Tuning a minibinder against a Clonostachys protein

The starting design is a 77-residue helical minibinder, set against an Up-regulated in Daf-2 domain-containing protein from Clonostachys, possibly a single domain of it. All structures and binding outcomes here come from computation rather than measurement.

Target sequence: MHAKYLSTLLLAVSRSATAFVTGTRAVSTVSSVAPVLEARWPWTVNKRTAQAVVENQTGKTIYGVGLVHKYSDNYVNSEDWPELAHGETSDPAVTVNYHTGDLTTGRDWWLVTWLGDDGKSVIYTDPNNGRCWIDQLEQAATKILPKIAAAIAKAQLKVPGASKLVKQITKELLKPLMNKAETCGYKQHILRDDDRNSRVTIVLKKGGEVVIKSTTGISYTVWKSKPLE

Starting design: NEREQLQLLLKGAQNFDRYAQRELERVQQARAAAAQQPADTPAEESYARDLRDDDRLYKQKIRNVRGPIREIRRALQ

Here is the predicted structure of the unmutated complex.
Amino acid sequence: MHAKYLSTLLLAVSRSATAFVTGTRAVSTVSSVAPVLEARWPWTVNKRTAQAVVENQTGKTIYGVGLVHKYSDNYVNSEDWPELAHGETSDPAVTVNYHTGDLTTGRDWWLVTWLGDDGKSVIYTDPNNGRCWIDQLEQAATKILPKIAAAIAKAQLKVPGASKLVKQITKELLKPLMNKAETCGYKQHILRDDDRNSRVTIVLKKGGEVVIKSTTGISYTVWKSKPLE
Amino acid sequence: NEREQLQLLLKGAQNFDRYAQRELERVQQARAAAAQQPADTPAEESYARDLRDDDRLYKQKIRNVRGPIREIRRALQ
């Protein structure tokens, strides 16, 4: 029974033992094949990475750009950039972690934020699919709102240390958003096996449009602002 | 031992199946709710496609776990 069961479970490598009859060989064969079965069984998880960037096509310079990627409750990846001119793509890219495989359950969730140039708002990607996480973003944005105008003014005047200040404010905004695997308010854009080691580009467009592009797919959402008052 | 390992694999596969079934139900409820309004913008169409992709994904994952569950059960009998 055990030998028959193990042979059934080891379908990928079971051919090595089919032609001979030996109890000692059968036990040895089972022991040597078990690790291979676990690596190749349908519930094997393949760990993948990709490189994510933000491209600014809004028509103006944006400040305090933050990107958060979540893969279910397994991974949270983030990066921030103090400034992106129109037409500029963020650098360095953020490495994002995800899984592929027939029995994976995770999905990729994306959020981009930046500081409103009015000094009184936070701009964010809103998938228009639910509101359960908007309160967390609103609370985090409220804490940084008093700091935005001065930080942007210093960045525009190229004051030394302005980039560091903008990054500190952006990290303060993003930190509460990373504490739990909460995906309401995040845009789904699933990364597949062929997206590994390739680029994901989140394009911010005029008129409130957002495009998420990867090798295997494209998704759309919008961006919105949270005003001070 | 080997039997204990097979019992753990079975429990894991059954937990995966149960989780996937619950997620499929959630997705199907969200699809029904979304279908009550037409998708007129690219963002709305993208969301509707996300739900269809999820439905297909979880159906496929449920189907993919059936064989392993059946084989492990056969071996434990």
């Amino acid at each position: 029974m055990h030998a028959k069961y193990l042979s059934t479970l080891l379908l990928a490598v079971s051919r090595s033992a089919t032609a001979f009859v030996t109890g000692t060989r059968a036990v040895s064969t089972v022991s040597s094949v078990a690790p291979v079965l676990e690596a190749r069984w349908p519930w094997t998880v393949n760990k993948r990475t990709a490189q994510a960037v933000v491209e600014n096509q809004t028509g103006k310079t944006i400040y305090g750009v933050g990107l958060v990627h979540k893969y279910s409750d397994n991974y949270v990846n983030s990066e921030d950039w103090p400034e992106l001119a129109h037409g500029e793509t963020s650098d360095p890219a953020v490495t994002v972690n995800y899984h592929t495989g027939d029995l994976t359950t995770g999905r990729d969730w994306w959020l981009v934020t930046w500081l409103g140039d009015d000094g009184k708002s936070v701009i964010y990607t809103d998938p228009n699919n639910g509101r359960c996480w908007i309160d967390q973003l609103e609370q985090a944005a409220t804490k940084i709102l008093p700091k935005i105008a001065a930080a942007i003014a210093k960045a525009q005047l190229k004051v030394p240390g302005a980039s560091k200040l903008v990054k500190q404010i952006t990290k303060e905004l993003l930190k509460p958003l990373m504490n739990k695997a909460e995906t309401c308010g995040y845009k789904q854009h699933i990364l597949r096996d062929d997206d590994r080691n390739s680029r994901v580009t989140i394009v911010l467009k005029k008129g409130g449009e957002v495009v998420i592009k990867s090798t295997t797919g494209i998704s759309y959402t919008v961006w919105k602002s949270k005003p001070l008052e | 031992n080997e039997r204990e390992q097979l019992q753990l694999l079975l429990k894991g596969a059954q937990n995966f199946d149960r989780y996937a079934q619950r997620e499929l139900e959630r997705v199907q409820q969200a699809r029904a709710a979304a279908a009550q309004q037409p998708a007129d913008t690219p963002a709305e169409e993208s969301y509707a496609r996300d739900l269809r992709d999820d439905d297909r994904l979880y159906k496929q994952k449920i189907r993919n776990v059936r064989g392993p569950i059946r084989e492990i059960r056969r071996a434990l009998q």

The binder's second helix makes most of the contacts. Its S46 hydrogen-bonds to target K187 and the backbone of Y220, while its D50, D53 and D54 form salt bridges with target K187, R192 and R107, respectively. Further along, binder K61 hydrogen-bonds to the target loop around T104, and binder P68 rests on target W41 and W43. From the first helix, F16 and Y19 lean on target T105.

Each step mutates the binder and is compared with the working design, the best so far.

What do Y19H and D53E do? The pair is computed to be favorable and becomes the working design. In the first helix, H19 only grazes target T105, where tyrosine packed. In the second, the longer E53 keeps the salt bridge to target R192. The pose shifts, and these contacts do not explain the gain.

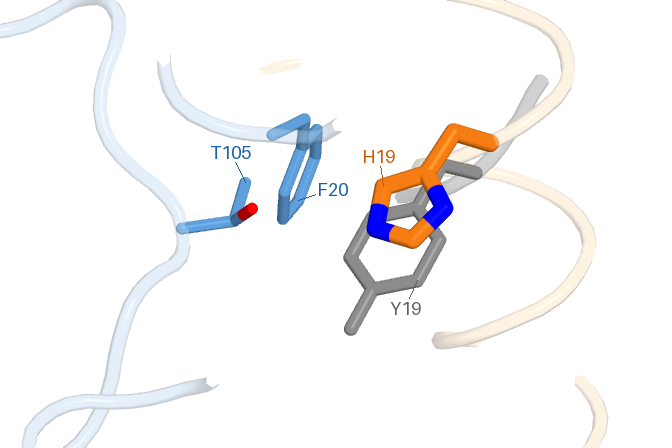
Y19H beside target F20 and T105, with the old side chain gray, the new one orange and target residues blue. Dashes in these pictures mark polar contacts in a single prediction; the text goes by what most predictions agree on, which may be fewer bonds.

How do L9Q and D54Y fare? The variant ranks lower. Binder L9 lay against target L6, L9 and L10, a greasy patch that the polar glutamine leaves for target W41. Y54 keeps the hydrogen bond to target Q188 and packs on I190, but gives up the R107 salt bridge. Binder S46 also loses its bond to target K187 as the pose shifts.

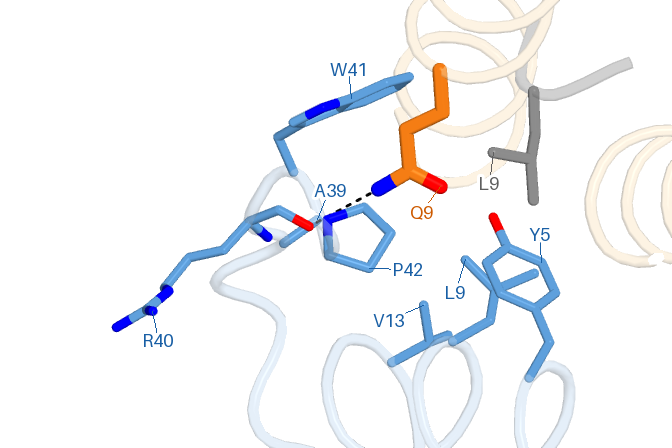
L9Q near target L9, V13 and W41.

What about D54H, V65A and E71P? They make a poorer predicted binder. Like tyrosine, H54 trades the salt bridge with target R107 for packing on Q188 and I190, and binder S46 again lets go of target K187. A65 barely brushes the target, where valine had no steady contact. P71 still touches target W41, though proline tends to disrupt helices.

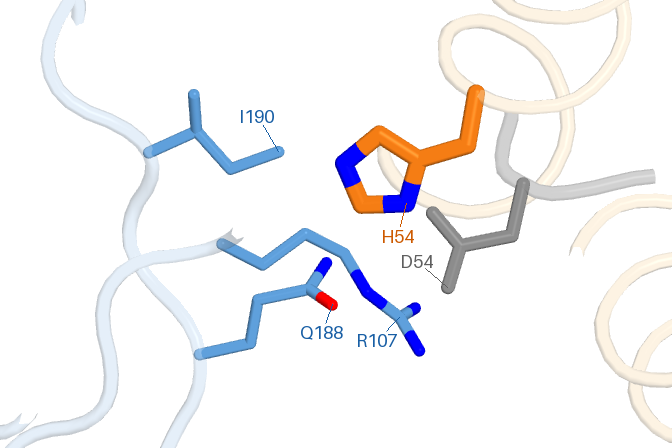
D54H with target R107, Q188 and I190.

What follows from Q5H, L9F and S46A? Predicted binding diminishes sharply, and no reliable pose emerges. Binder Q5 had no steady contact, but L9 sat among the target's leucines, and alanine lacks the hydroxyl that serine offered near target K187 and Y220. Either of those two changes could matter.

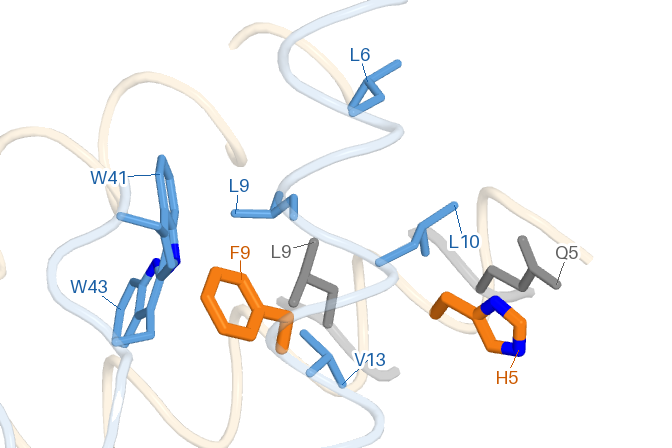
L9F and Q5H near target L6, L9, L10 and W41.

How does the design respond to L9V, S46W and D50N? It ranks far lower, again without a trustworthy pose. Valine shortens the side chain facing the target's leucines, tryptophan puts a large ring in serine's place, and asparagine removes the charge that paired with target K187. Their separate effects are unknown.

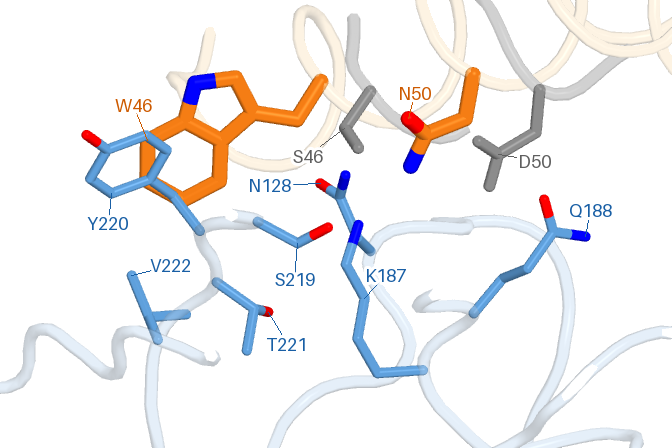
S46W and D50N near target K187, Q188 and Y220.

What happens with Q5N, F16S and A43P? The set is computed to be strongly unfavorable. Binder position 5 still has no steady partner. F16 covered target L103 and T105, whereas the small serine touches V13 instead. P43 extends alanine's contact with target T221 to Y220 and V222, but lost aromatic packing or a proline-strained helix may outweigh that.

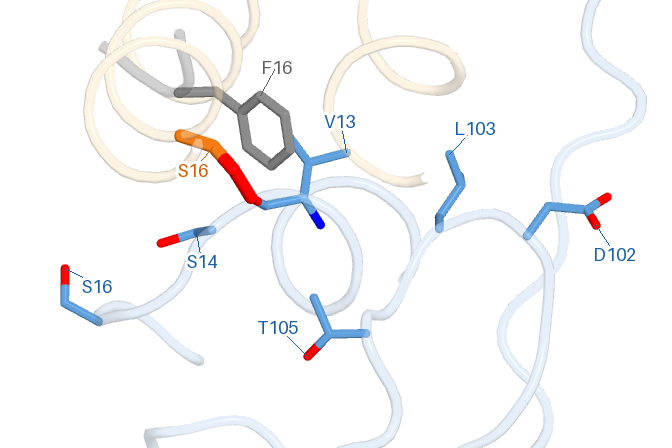
F16S with target V13, L103 and T105.

Where do E53Y, D54W and V65R lead? They give a much poorer predicted binder. Both aromatic rings pack on target I190, and Y53 hydrogen-bonds to R192, but these positions lose their salt bridges to target R192 and R107. R65 newly reaches target L103 and the backbone of P42. As with the other rings at 54, binder S46 loses its bond to target K187, suggesting that bulk here displaces the helix.

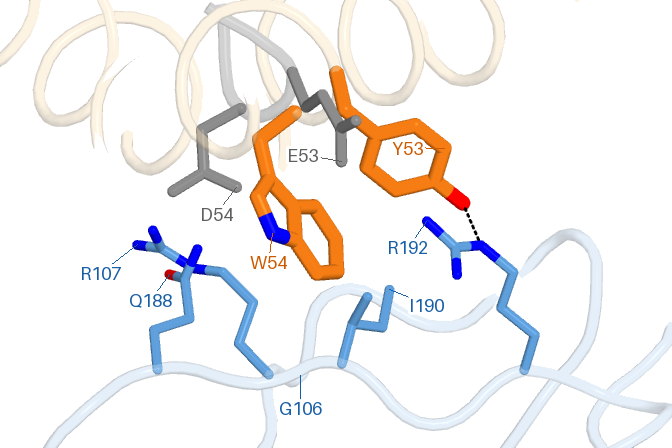
D54W and E53Y with target R107, Q188, I190 and R192.

What comes of S46N and V65R? The variant ranks far lower, and its placement is uncertain. Asparagine can hydrogen-bond but is larger than the serine that met target K187 and Y220, while V65 had no steady contact to lose. Every replacement of S46 has left the pose unresolved, which hints at a snug site, although each came with other mutations.

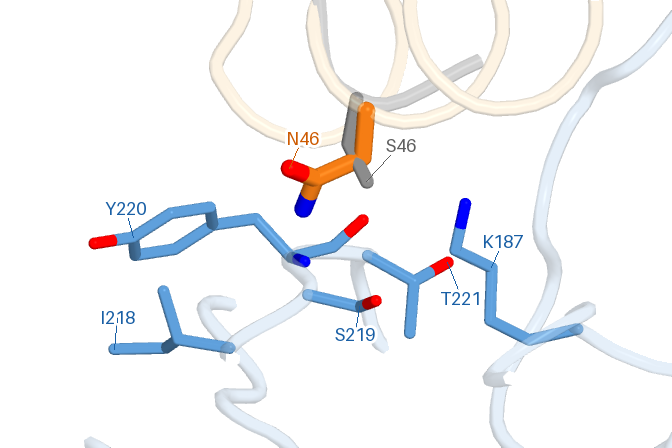
S46N, laid onto the earlier design's pose, near target K187 and Y220.

What is the effect of P42R, Y47D and L57H? Together they are predicted to boost binding, and all enter the working design. R42 keeps proline's packing on target Y220 and adds a salt bridge to E209. D47 exchanges tyrosine's contact with target N129 for a salt bridge to K187. H57 packs on target R107 as leucine did, but also hydrogen-bonds to it and touches T105. Better charge and polar matching plausibly explains the shared gain.

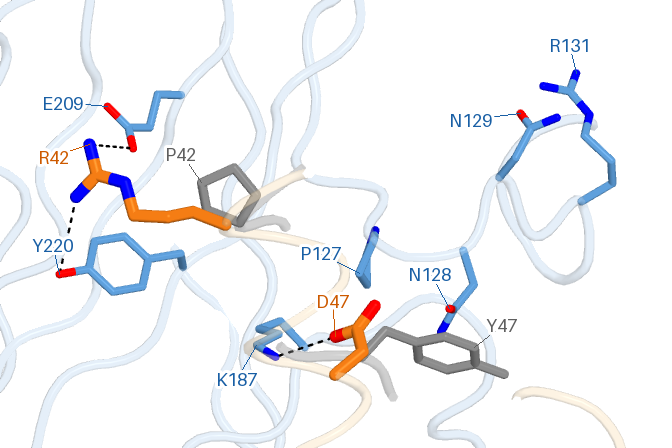
Y47D and P42R with target N129, K187, E209 and Y220.

How do E2I and A43Y compare? They are computed to be very unfavorable. Binder E2 hardly touched target V30, and isoleucine finds no steady partner. Y43 spreads from target T221 onto Y220 and V222 as the pose shifts. The contacts offer no clear reason for so large a drop.

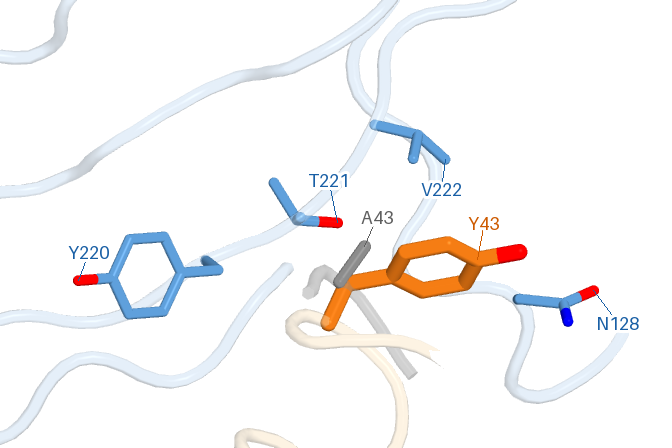
A43Y with target Y220, T221 and V222.

What do E2M, D50E and I72M bring? The result is a far poorer predicted binder. Neither methionine holds a steady contact, so binder position 72 loses target L37. E50 keeps the salt bridge to target K187 but swaps packing on Q188 for a hydrogen bond to S219, and binder S46 loses its bond to K187. Side-chain length may matter here as well as charge.

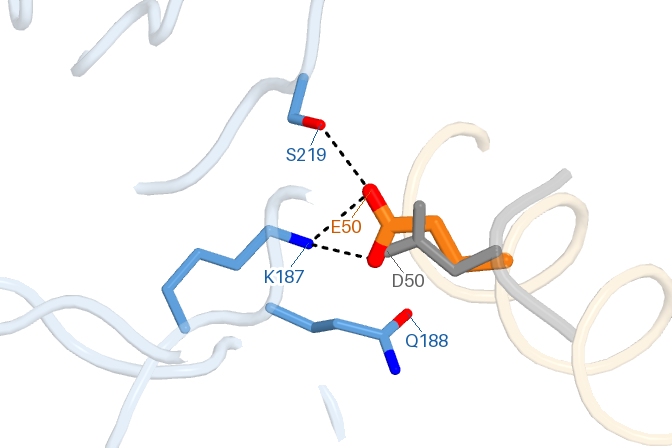
D50E with target K187, Q188 and S219.

What happens under D54N, Y58D and P68D? The design ranks far lower and adopts a different pose. N54 keeps the hydrogen bond to target Q188 but only packs on R107, whose salt bridge passes to binder D58. That position loses tyrosine's packing on target T105. D68 abandons target W41 and W43, plausibly because a carboxylate suits their rings poorly.

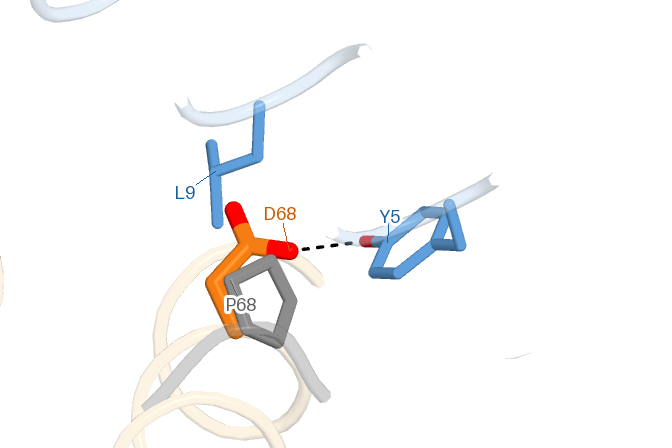
P68D near target Y5 and L9, with the old binder laid onto the new pose.

And D54N with P68L and E71F? This combination is computed to be favorable and is carried forward. N54 hydrogen-bonds to target R107 and Q188, so a salt bridge here appears dispensable. L68 packs on target W43, one of proline's partners. F71 gives up glutamate's contact with target L37 and salt bridge to R40, but covers both W41 and W43. Binder N64 and V65 also gain contacts. Since D54N appeared in the previous step too, the hydrophobic pair is the likelier source of the gain.

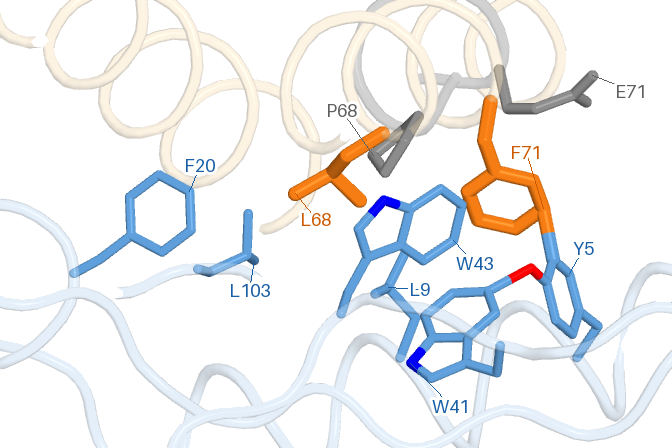
E71F and P68L with target W41 and W43, the old binder laid onto the new pose.

How do K61E and L68E turn out? They are predicted to diminish binding greatly. Binder K61 hydrogen-bonded to the backbone of target G101 and T104. Glutamate bonds to the L103 backbone instead and brings its negative charge close to target D102. E68 still touches target W43, but puts a charge where leucine offered a nonpolar surface. Both look like chemical mismatches.

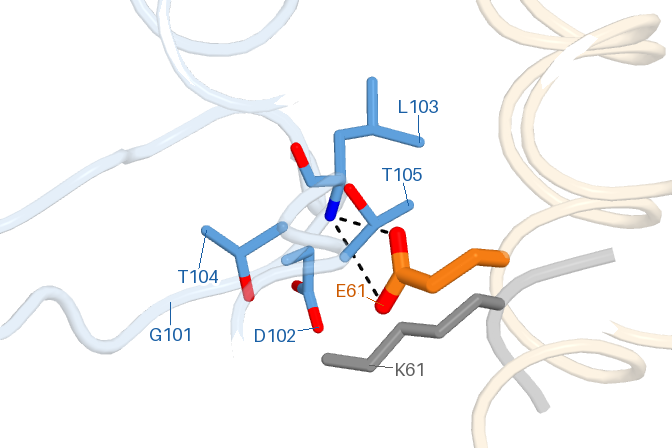
K61E against the target loop from G101 to T105.

What results from D50T, F71L and I72V? The variant ranks lower. T50 still packs on target Q188 but loses the salt bridge to K187. L71 no longer holds target W41 or W43, and position 72 has no steady contact before or after. Either the missing charge or the missing ring could be responsible.

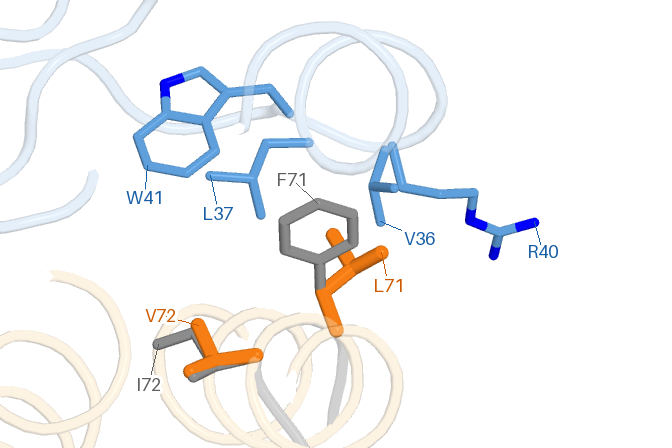
F71L and I72V near target L37, R40 and W41, with the old binder laid onto the new pose.

What do A13Y, A43L and H57Y change? The ranking stays about level, and the working design is retained. The pose, however, is different. Y13 reaches target N128 and N129, where alanine had no steady contact, and L43 moves from target T221 to L103. Y57 trades histidine's hydrogen bonds with target T105 and R107 for one to Q188, packing on R107 and W109. These contacts say little about the previous pose.

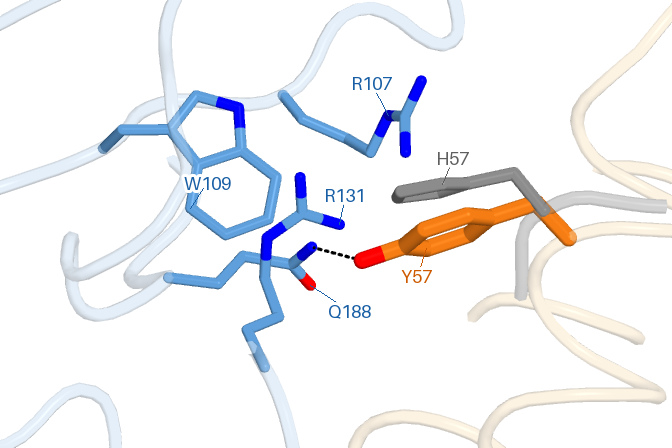
H57Y with target R107, W109 and Q188, the old binder laid onto the new pose.

The best design overall carries Y19H, P42R, Y47D, D53E, D54N, L57H, P68L and E71F. It is a far better predicted binder than the start, with a confidently modelled interface.

Final design: NEREQLQLLLKGAQNFDRHAQRELERVQQARAAAAQQPADTRAEESDARDLRENDRHYKQKIRNVRGLIRFIRRALQ

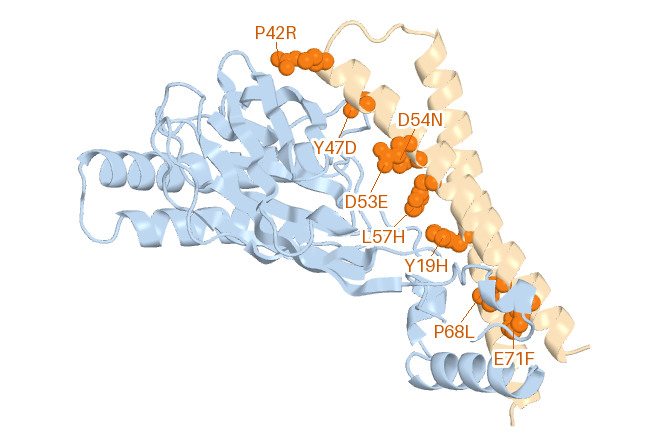
The final complex, with the target pale blue, the binder pale orange and side chains that differ from the start as orange spheres.

What does this target want from a binder? Since mutations came in groups, each preference is an inference. Along the binder's second helix, the predictions favor matched charges: arginine at 42 for target E209, aspartates at 47 and 50 for target K187, and glutamate at 53 for target R192. They favor serine at 46 against target K187 and Y220, compact hydrogen-bonding residues at 54 and 57 around target R107, and lysine at 61 for the target loop around D102.

Hydrophobic side chains are favored elsewhere: binder L9 against target L9, V13 and F20, binder F16 against target L103 and T105, and binder L68 and F71 against the target's W41 and W43 patch. The predictions argue against replacing binder S46 or D50, proline or tyrosine at 43, rings at 54, and acidic side chains at 61 or 68.